# Mutating a nanobody against a Sphingosinicellaceae N-acetyltransferase

The target is an N-acetyltransferase family protein from Sphingosinicellaceae, possibly a single domain of it.

Target sequence: MADPAIIRDARADDDAGILAIVNDAILNTTAWYDHAPWTTEHVAEWRTAKLATGLPLIIADVANGVAGFGTFGPFRARQAYAGTAEHSVYISNTSRGHGYGRQLLEALIGLARTRGLHTLVGGVDSLNAGSLAFHRALGFEEAGRLREVGRKFDRWLTLVFMQKLL

Starting nanobody, numbered sequentially along the chain: QVQLVESGGGLVQPGGRLRLSCAASGFIFKYYAMQWYRQSPGTERELVAAISSSGDDIDYGDSVKGRFTISRDNAKTTVYLEMNSLKPEDTATYYCSAMKGFTRYWGRGTQVTVSS

A model of the two together, with the target as the first chain:
Amino acid sequence: MADPAIIRDARADDDAGILAIVNDAILNTTAWYDHAPWTTEHVAEWRTAKLATGLPLIIADVANGVAGFGTFGPFRARQAYAGTAEHSVYISNTSRGHGYGRQLLEALIGLARTRGLHTLVGGVDSLNAGSLAFHRALGFEEAGRLREVGRKFDRWLTLVFMQKLL
Amino acid sequence: QVQLVESGGGLVQPGGRLRLSCAASGFIFKYYAMQWYRQSPGTERELVAAISSSGDDIDYGDSVKGRFTISRDNAKTTVYLEMNSLKPEDTATYYCSAMKGFTRYWGRGTQVTVSS
């Protein structure tokens, strides 16, 4: 049985673990559509901005530290989108396959319902079959594809939106 | 419906202290981060302090660091702001705030006046 995870709010002591996950995603994968690695200061600013705006940032906390994190924010800025959030879940490379992503996304779904949101949407790179299957297992359906909207590793990336009505 | 009710404001001399309270209802308080904002006439509301739902993460505006302390009691659905070493520039209306969905809710505010 895998180490039990505690799902909890992020705090400053988590920043190093979050940074490691973010920078692996940026530098080595198409899971994060960014190019430059983040700094320690960037993570702290990002976390405290979530705190100031009241948006969730949650951690899968295990004996070896941060196994993963999850968050959501506005899907789009215009008022009519106010019932829709865009979520993200990221798991440490060394912690995959232990159900931590499921725990995080189930917690985000619960938070979204409690906050009165109607829809969760997650953007997934089209070649990330694992993430697509993961979302489908939790009741998300493909709602659309935006072909060739990202550019990374000298190729065009297709973004798939996975949607769950709450 | 979300309700946030601030109390504890008043007139105080420079160097003095006050404790603000915000009683919250209409949502499951323990799942929400809470914030204090303040606004002086002619300015925009500015963040004073923020606290995560568990209380384990806290942030302060630069001008109040070291002087103000935010805390929460989830059993009493109340967030607090302890204000020490008060200065005339702390004079403002103080607002408790929470984000439900993507709507920010505000209390009516409580006035803090720091004056000789």
């Amino acid at each position: 049985m895998a180490d039990p995870a505690i799902i909890r709010d992020a705090r400053a002591d988590d920043d190093a673990g979050i940074l490691a996950i973010v920078n692996d995603a940026i530098l080595n994968t198409t899971a994060w559509y960014d190019h430059a690695p983040w700094t320690t200061e960037h993570v702290a600013e990002w976390r405290t901005a979530k705190l100031a705006t009241g948006l969730p940032l949650i951690i899968a906390d295990v004996a070896n530290g941060v196994a993963g994190f999850g968050t959501f924010g506005p899907f789009r800025a215009r008022q009519a989108y106010a019932g829709t959030a865009e979520h993200s879940v990221y798991i440490s490379n060394t912690s995959r396959g232990h159900g931590y992503g499921r725990q995080l996304l189930e917690a985000l779904i619960g938070l979204a319902r409690t906050r009165g949101l109607h829809t969760l949407v997650g953007g997934v790179d089209s070649l990330n079959a694992g993430s697509l299957a993961f979302h489908r297992a939790l009741g998300f359906e493909e709602a659309g594809r935006l072909r060739e909207v990202g550019r990374k590793f000298d190729r065009w990336l297709t973004l798939v939106f996975m949607q769950k009505l709450l | 419906q979300v309700q946030l009710v601030e109390s504890g404001g008043g007139l105080v001399q420079p160097g003095g202290r006050l404790r603000l309270s915000c009683a919250a209802s209409g949502f499951i308080f323990k799942y929400y981060a809470m914030q204090w904002y303040r606004q002086s006439p002619g300015t925009e509301r500015e963040l004073v302090a923020a606290i995560s739902s568990s209380g384990d993460d806290i942030d302060y505006g630069d001008s109040v660091k070291g002087r103000f302390t935010i805390s929460r009691d989830n059993a009493k659905t109340t967030v607090y702001l302890e204000m020490n070493s008060l200065k005339p520039e702390d004079t403002a209306t103080y607002y408790c705030s929470a984000m439900k969905g993507f709507t920010r809710y505000w209390g009516r505010g409580t006035q803090v006046t720091v004056s000789s």

All structures and effects on binding described here are computed, and none has been tested by experiment.

## The CDR loops and the target's Thr114–Leu117 stretch

Is a variant with Y32S and F102L likely to gain or lose affinity? It is predicted to gain, and it becomes the parent for the next step. In CDR1, Tyr32 hydrogen-bonds to the backbone of the target's Thr114 and rests against Arg115, whereas serine makes no lasting contact. In CDR3, leucine keeps the phenylalanine's contacts with the target's Ala82, Ala85 and Leu117 but gives up Leu55, Gly73 and Pro74. Meanwhile the binder's Tyr37 and Leu47 reach target Ala52, and its Asp57 reaches Ala10. Smaller side chains may let the nanobody settle differently, though this step cannot credit either mutation alone.

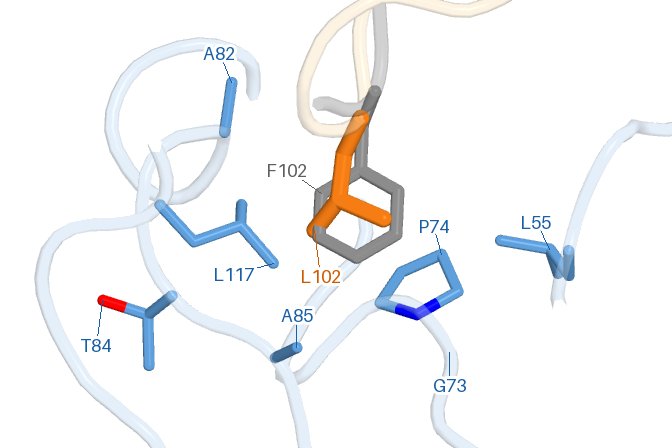
F102L near target Pro74, Ala82, Ala85 and Leu117, with the old side chain gray, the new one orange and the target's residues blue. Dashes in these pictures mark polar contacts in a single prediction; some don't hold up in repeat predictions, and the text doesn't count them.

Would you expect Y31S with A50G to help the binder engage the target? No, the pair is predicted to hinder it severely. In the parent, Tyr31 of CDR1 lies against the target's Thr114, and Ala50 of CDR2 against Leu51. The variant cannot be placed reliably on the target. Both mutations remove nonpolar surface, and either loss could be responsible.

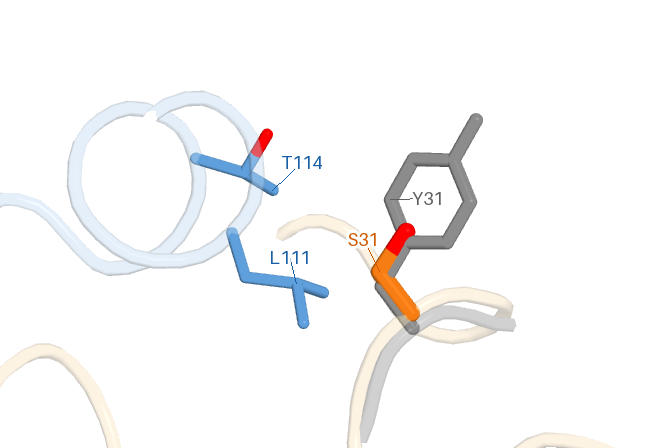
Y31S beside target Leu111 and Thr114.

If G101A went into CDR3, would the complex be more or less stable? Less stable, by prediction. Alanine keeps the glycine's backbone hydrogen bond with the target's Arg115 and adds contact with Leu117, while binder Leu102 gains a backbone bond to Ala82. These contacts do not explain the decline. The loop may need a backbone shape that glycine adopts more easily.

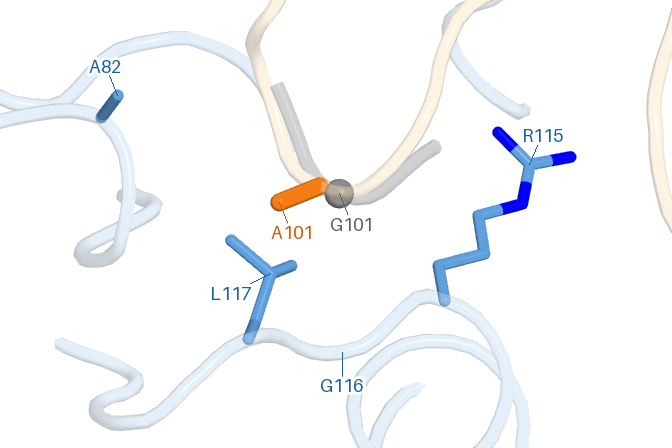
G101A with target Ala82, Arg115, Gly116 and Leu117.

## CDR2 and the strand carrying Asp9

Is predicted binding better after S54L? No, it is worse. Ser54 hydrogen-bonds to the target's Asp9 through both its backbone and its side chain, while leucine only grazes that residue. Binder Asp56 gains contact with target Arg11, but Asp57 stops nestling against Arg47. A greasy side chain is probably a poor neighbor for a carboxylate that a hydroxyl can bond to.

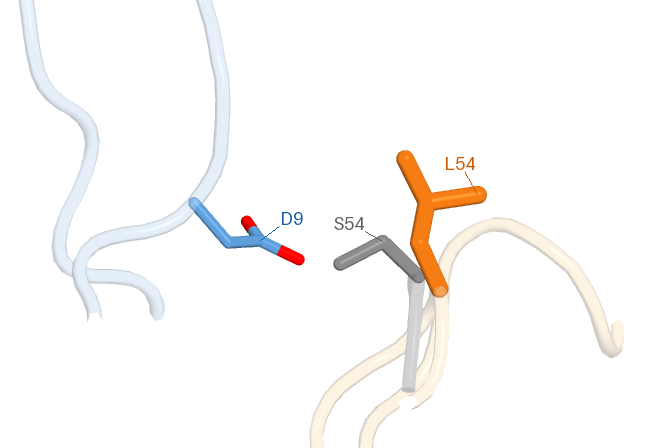
S54L next to target Asp9.

Are S52H and R104I together likely to raise or lower affinity? They are predicted to lower it sharply, and the variant has no dependable binding position. In the parent, Ser52 of CDR2 touches the target's Asp9, and Arg104 of CDR3 hydrogen-bonds to the backbone of Ala52. Histidine may be too bulky, and an isoleucine side chain cannot make that bond, but their effects cannot be separated.

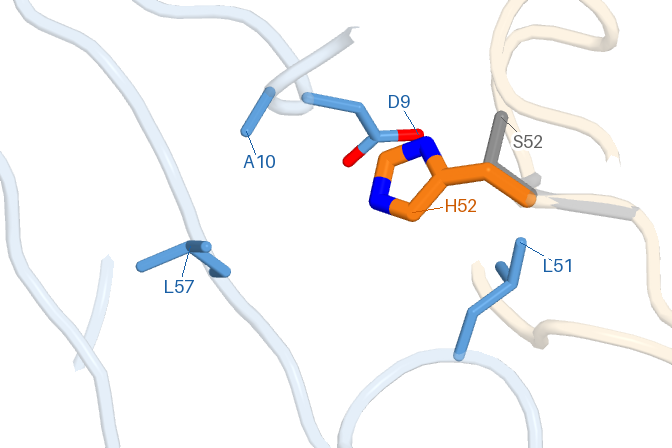
S52H, with the variant overlaid on the parent's pose, near target Asp9, Ala10, Leu51 and Leu57.

## Around the target's Arg47–Thr53 helix

Should M99T, in CDR3, help the binder engage the target? Yes, it is expected to help, and this variant becomes the parent. Methionine simply leans on the target's Thr53. Threonine hydrogen-bonds to that residue's backbone and fits against Gly54. Binder Gly101 also gains another hydrogen bond to Arg115, and Leu102 trades contact with Ala82 for Phe72. A short side chain with a hydroxyl seems to suit the exposed backbone at the helix end.

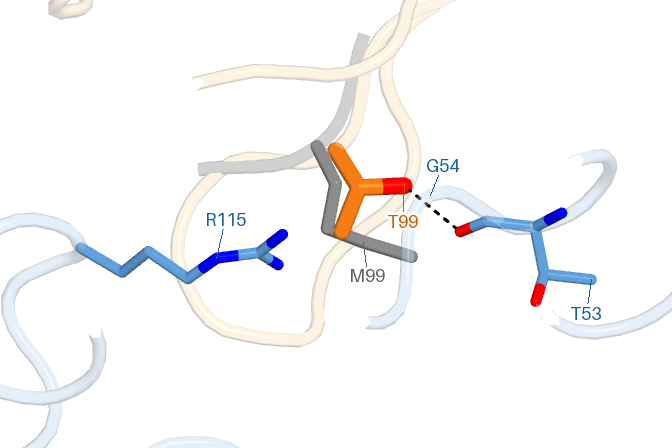
M99T with target Thr53, Gly54 and Arg115.

With Thr99 in place, would G101A make the complex more or less stable? The prediction is again less stable. Alanine touches the target's Leu117 and keeps the backbone-to-backbone bond with Arg115, but loses glycine's additional bond to it. Binder Leu102 shifts from Phe72 back to Ala82, and Tyr31 gains a backbone bond to Arg115. Since alanine fares worse in both parents, a preference for glycine's flexibility or small size is a likelier cause than this particular lost bond.

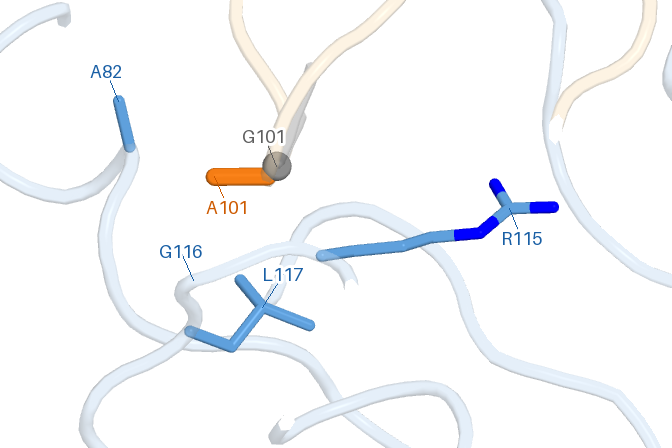
G101A in the Thr99 parent, near target Ala82, Arg115, Gly116 and Leu117.

Does modeled binding improve after A50M and S52N in CDR2? No, it is far worse. Methionine extends the alanine's contact with target Leu51 to include Ala52. Asparagine replaces the serine's touch on Asp9 with a hydrogen bond to the Ala10 backbone. However, the framework residues Tyr37 and Leu47 both lose their hold on target Ala52. The larger side chains may prop the framework away from the helix, though neither is tested alone.

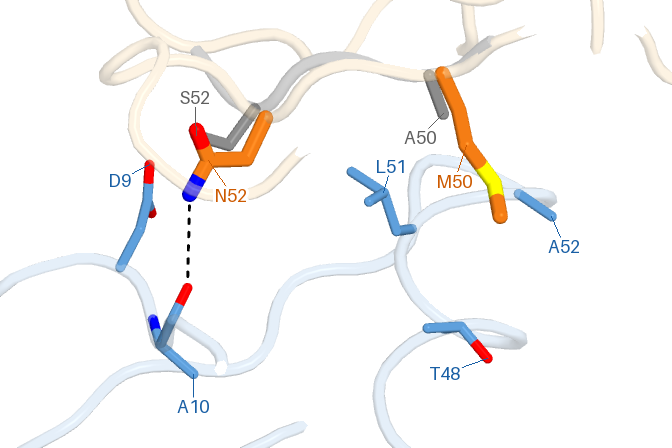
A50M and S52N with target Asp9, Ala10, Thr48, Leu51 and Ala52.

Is the T103R variant likely to gain or lose affinity? Likely neither: predicted affinity roughly holds, and the parent is kept. Thr103 of CDR3 only brushes the target's Ala82, and arginine finds no steady partner. Binder Ser52 loses its contact with Asp9 at no evident cost. Position 103 appears to lie at the margin of the interface.

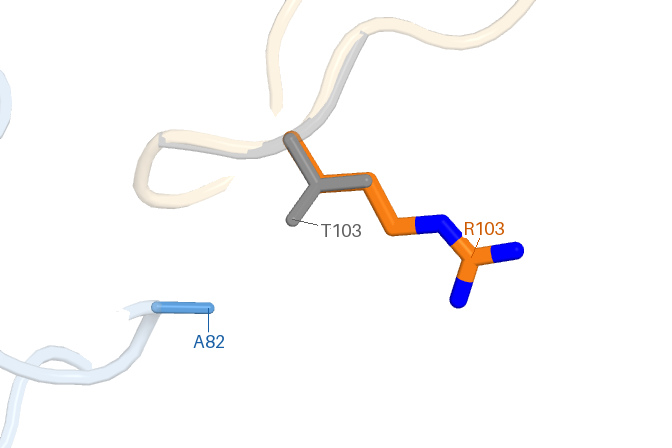
T103R near target Ala82.

Would you expect D57G with R104N to help engagement? No, the prediction is a large setback, with no trustworthy placement on the target. In the parent, Asp57 of CDR2 forms a salt bridge with the target's Arg47 and lies against Ala10, Arg11 and Leu51. Glycine has no side chain to do this, and asparagine may be too short to copy Arg104's bond to the Ala52 backbone. Either change, or both, could matter.

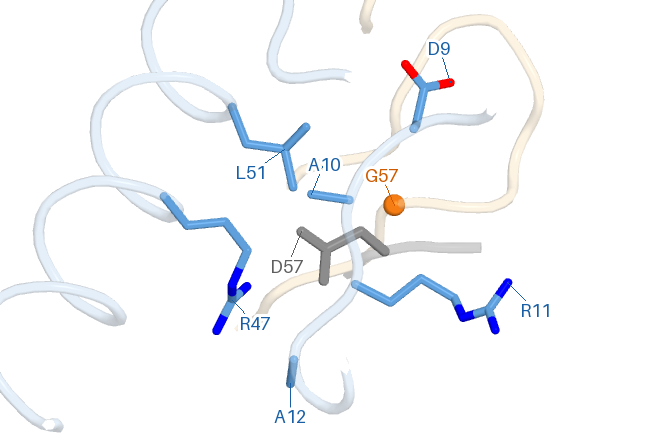
D57G among target Asp9, Ala10, Arg11, Ala12, Arg47 and Leu51.

If T99N went into the binder, would the complex be more or less stable? It is computed to be less stable. Asparagine preserves the hydrogen bond to the target's Thr53 backbone but loses the fit against Gly54. Binder Gly101 gives up its additional bond to Arg115, while Tyr31 gains one. Taken with the methionine result, this suggests that threonine's compact, branched shape matters along with its ability to bond.

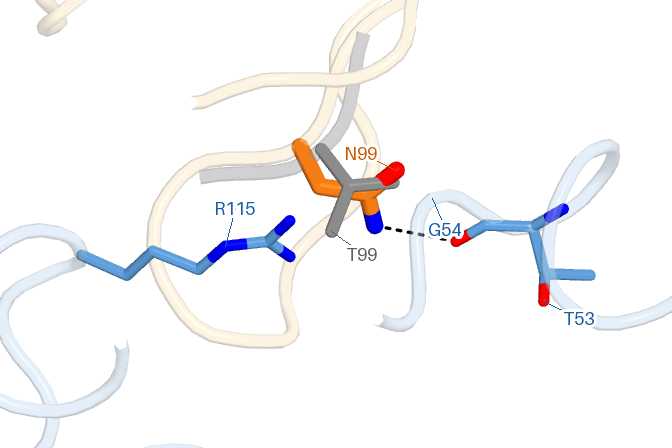
T99N with target Thr53, Gly54 and Arg115.

Is binding predicted to be better after D59V, in CDR2? Yes, and the variant becomes the parent. Both side chains sit against the target's Thr48, where aspartate forms no salt bridge or hydrogen bond. Valine probably covers that surface without the cost of shielding an unpaired charge from water. The predicted gain comes even though binder Ser54 loses its backbone bond to Asp9.

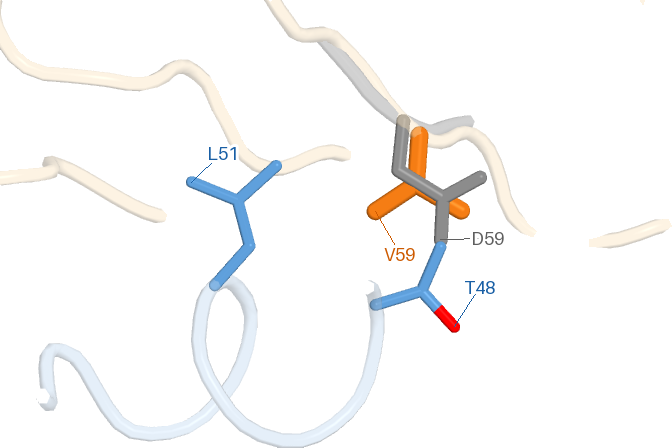
D59V beside target Thr48 and Leu51.

## The tips of CDR2 and CDR3

Is S53D likely to raise or lower affinity? A drop is predicted. Ser53 of CDR2 hydrogen-bonds to the target's Asp9. Aspartate loses that bond and puts a negative charge close to another, so repulsion is the natural explanation.

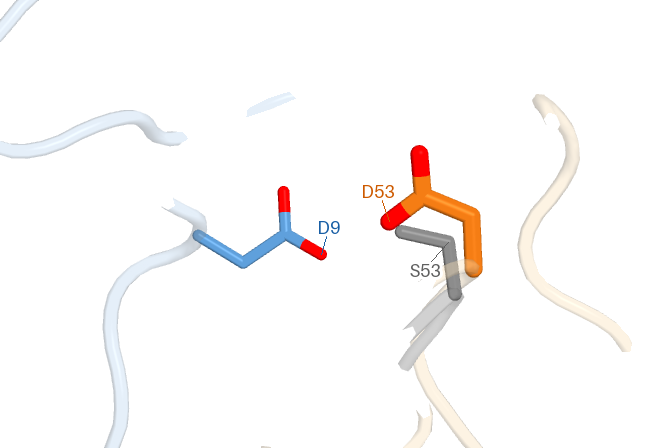
S53D next to target Asp9.

Should L102F, which restores the starting residue, help the binder engage the target? No, it is expected to hinder engagement greatly. Phenylalanine keeps the leucine's contacts with target Phe72, Gly73, Pro74, Ala85 and Leu117 and adds Leu55, while binder Ser54 regains its bonds to Asp9. But Thr99 loses contact with Gly54, and Gly101 loses its additional bond to Arg115. The ring may touch more of the target at the price of displacing the rest of CDR3. This single mutation supports leucine's value, at least in this parent.

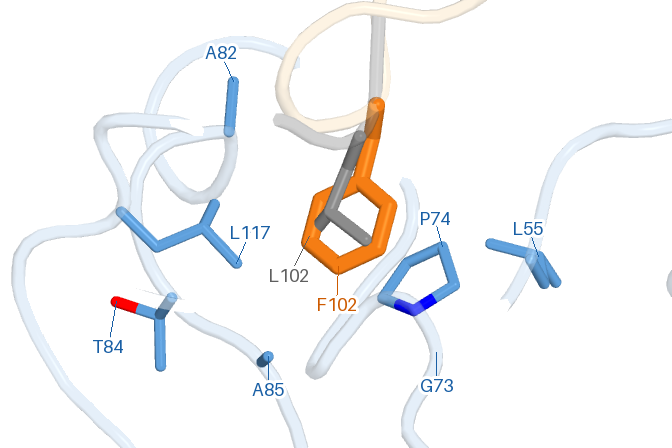
L102F among target Leu55, Gly73, Pro74, Ala82, Thr84, Ala85 and Leu117.

If S52D and D56E went into CDR2, would the complex be more or less stable? Less stable, the prediction says, so the parent stays. Glutamate turns Asp56's faint contact with the target's Arg11 into a salt bridge. But where Ser52 only skims Asp9 and Leu51, aspartate brings a like charge near Asp9. Repulsion may outweigh the new bridge, as the S53D result would suggest, although neither mutation is isolated.

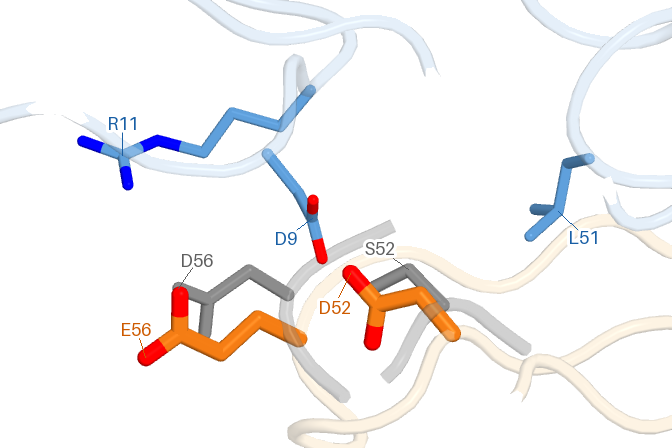
S52D and D56E with target Asp9, Arg11 and Leu51.

## The whole interface

The best design carries Y32S, D59V, M99T and F102L. It is predicted to bind far better than the starting nanobody, and its interface is modeled with confidence.

Final sequence: QVQLVESGGGLVQPGGRLRLSCAASGFIFKYSAMQWYRQSPGTERELVAAISSSGDDIVYGDSVKGRFTISRDNAKTTVYLEMNSLKPEDTATYYCSATKGLTRYWGRGTQVTVSS

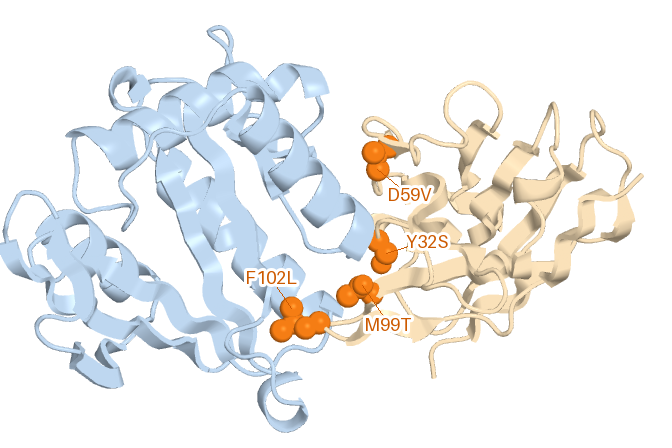
The final complex, with the target pale blue, the binder pale orange and the side chains that differ from the start as orange spheres.

What does this target want from a binder? In CDR3, the predictions favor threonine at 99 to bond with the target's Thr53 backbone, glycine at 101 against Arg115, and leucine at 102 on the largely nonpolar patch of Phe72, Gly73, Pro74, Ala85 and Leu117. Position 103 tolerates arginine without benefit.

In CDR2, they favor nonpolar valine at 59 against the target's Thr48, and small, uncharged serines at 53 and 54 near Asp9. The binder's Gln35, Tyr37 and Leu47 hold the target's helix at Leu51 and Ala52, and Ile28 rests on Thr114. The predictions also favor keeping Tyr31 on Thr114, small Ala50 on Leu51, Ser52 near Asp9, Asp57 paired with Arg47, and Arg104 bonded to the Ala52 backbone, though these residues are only ever mutated in pairs.

They argue against negative charge beside the target's Asp9, leucine at binder position 54, and extra bulk at 101 or 102. An added contact is a poor guide by itself, since several variants gain one and are still predicted to bind worse.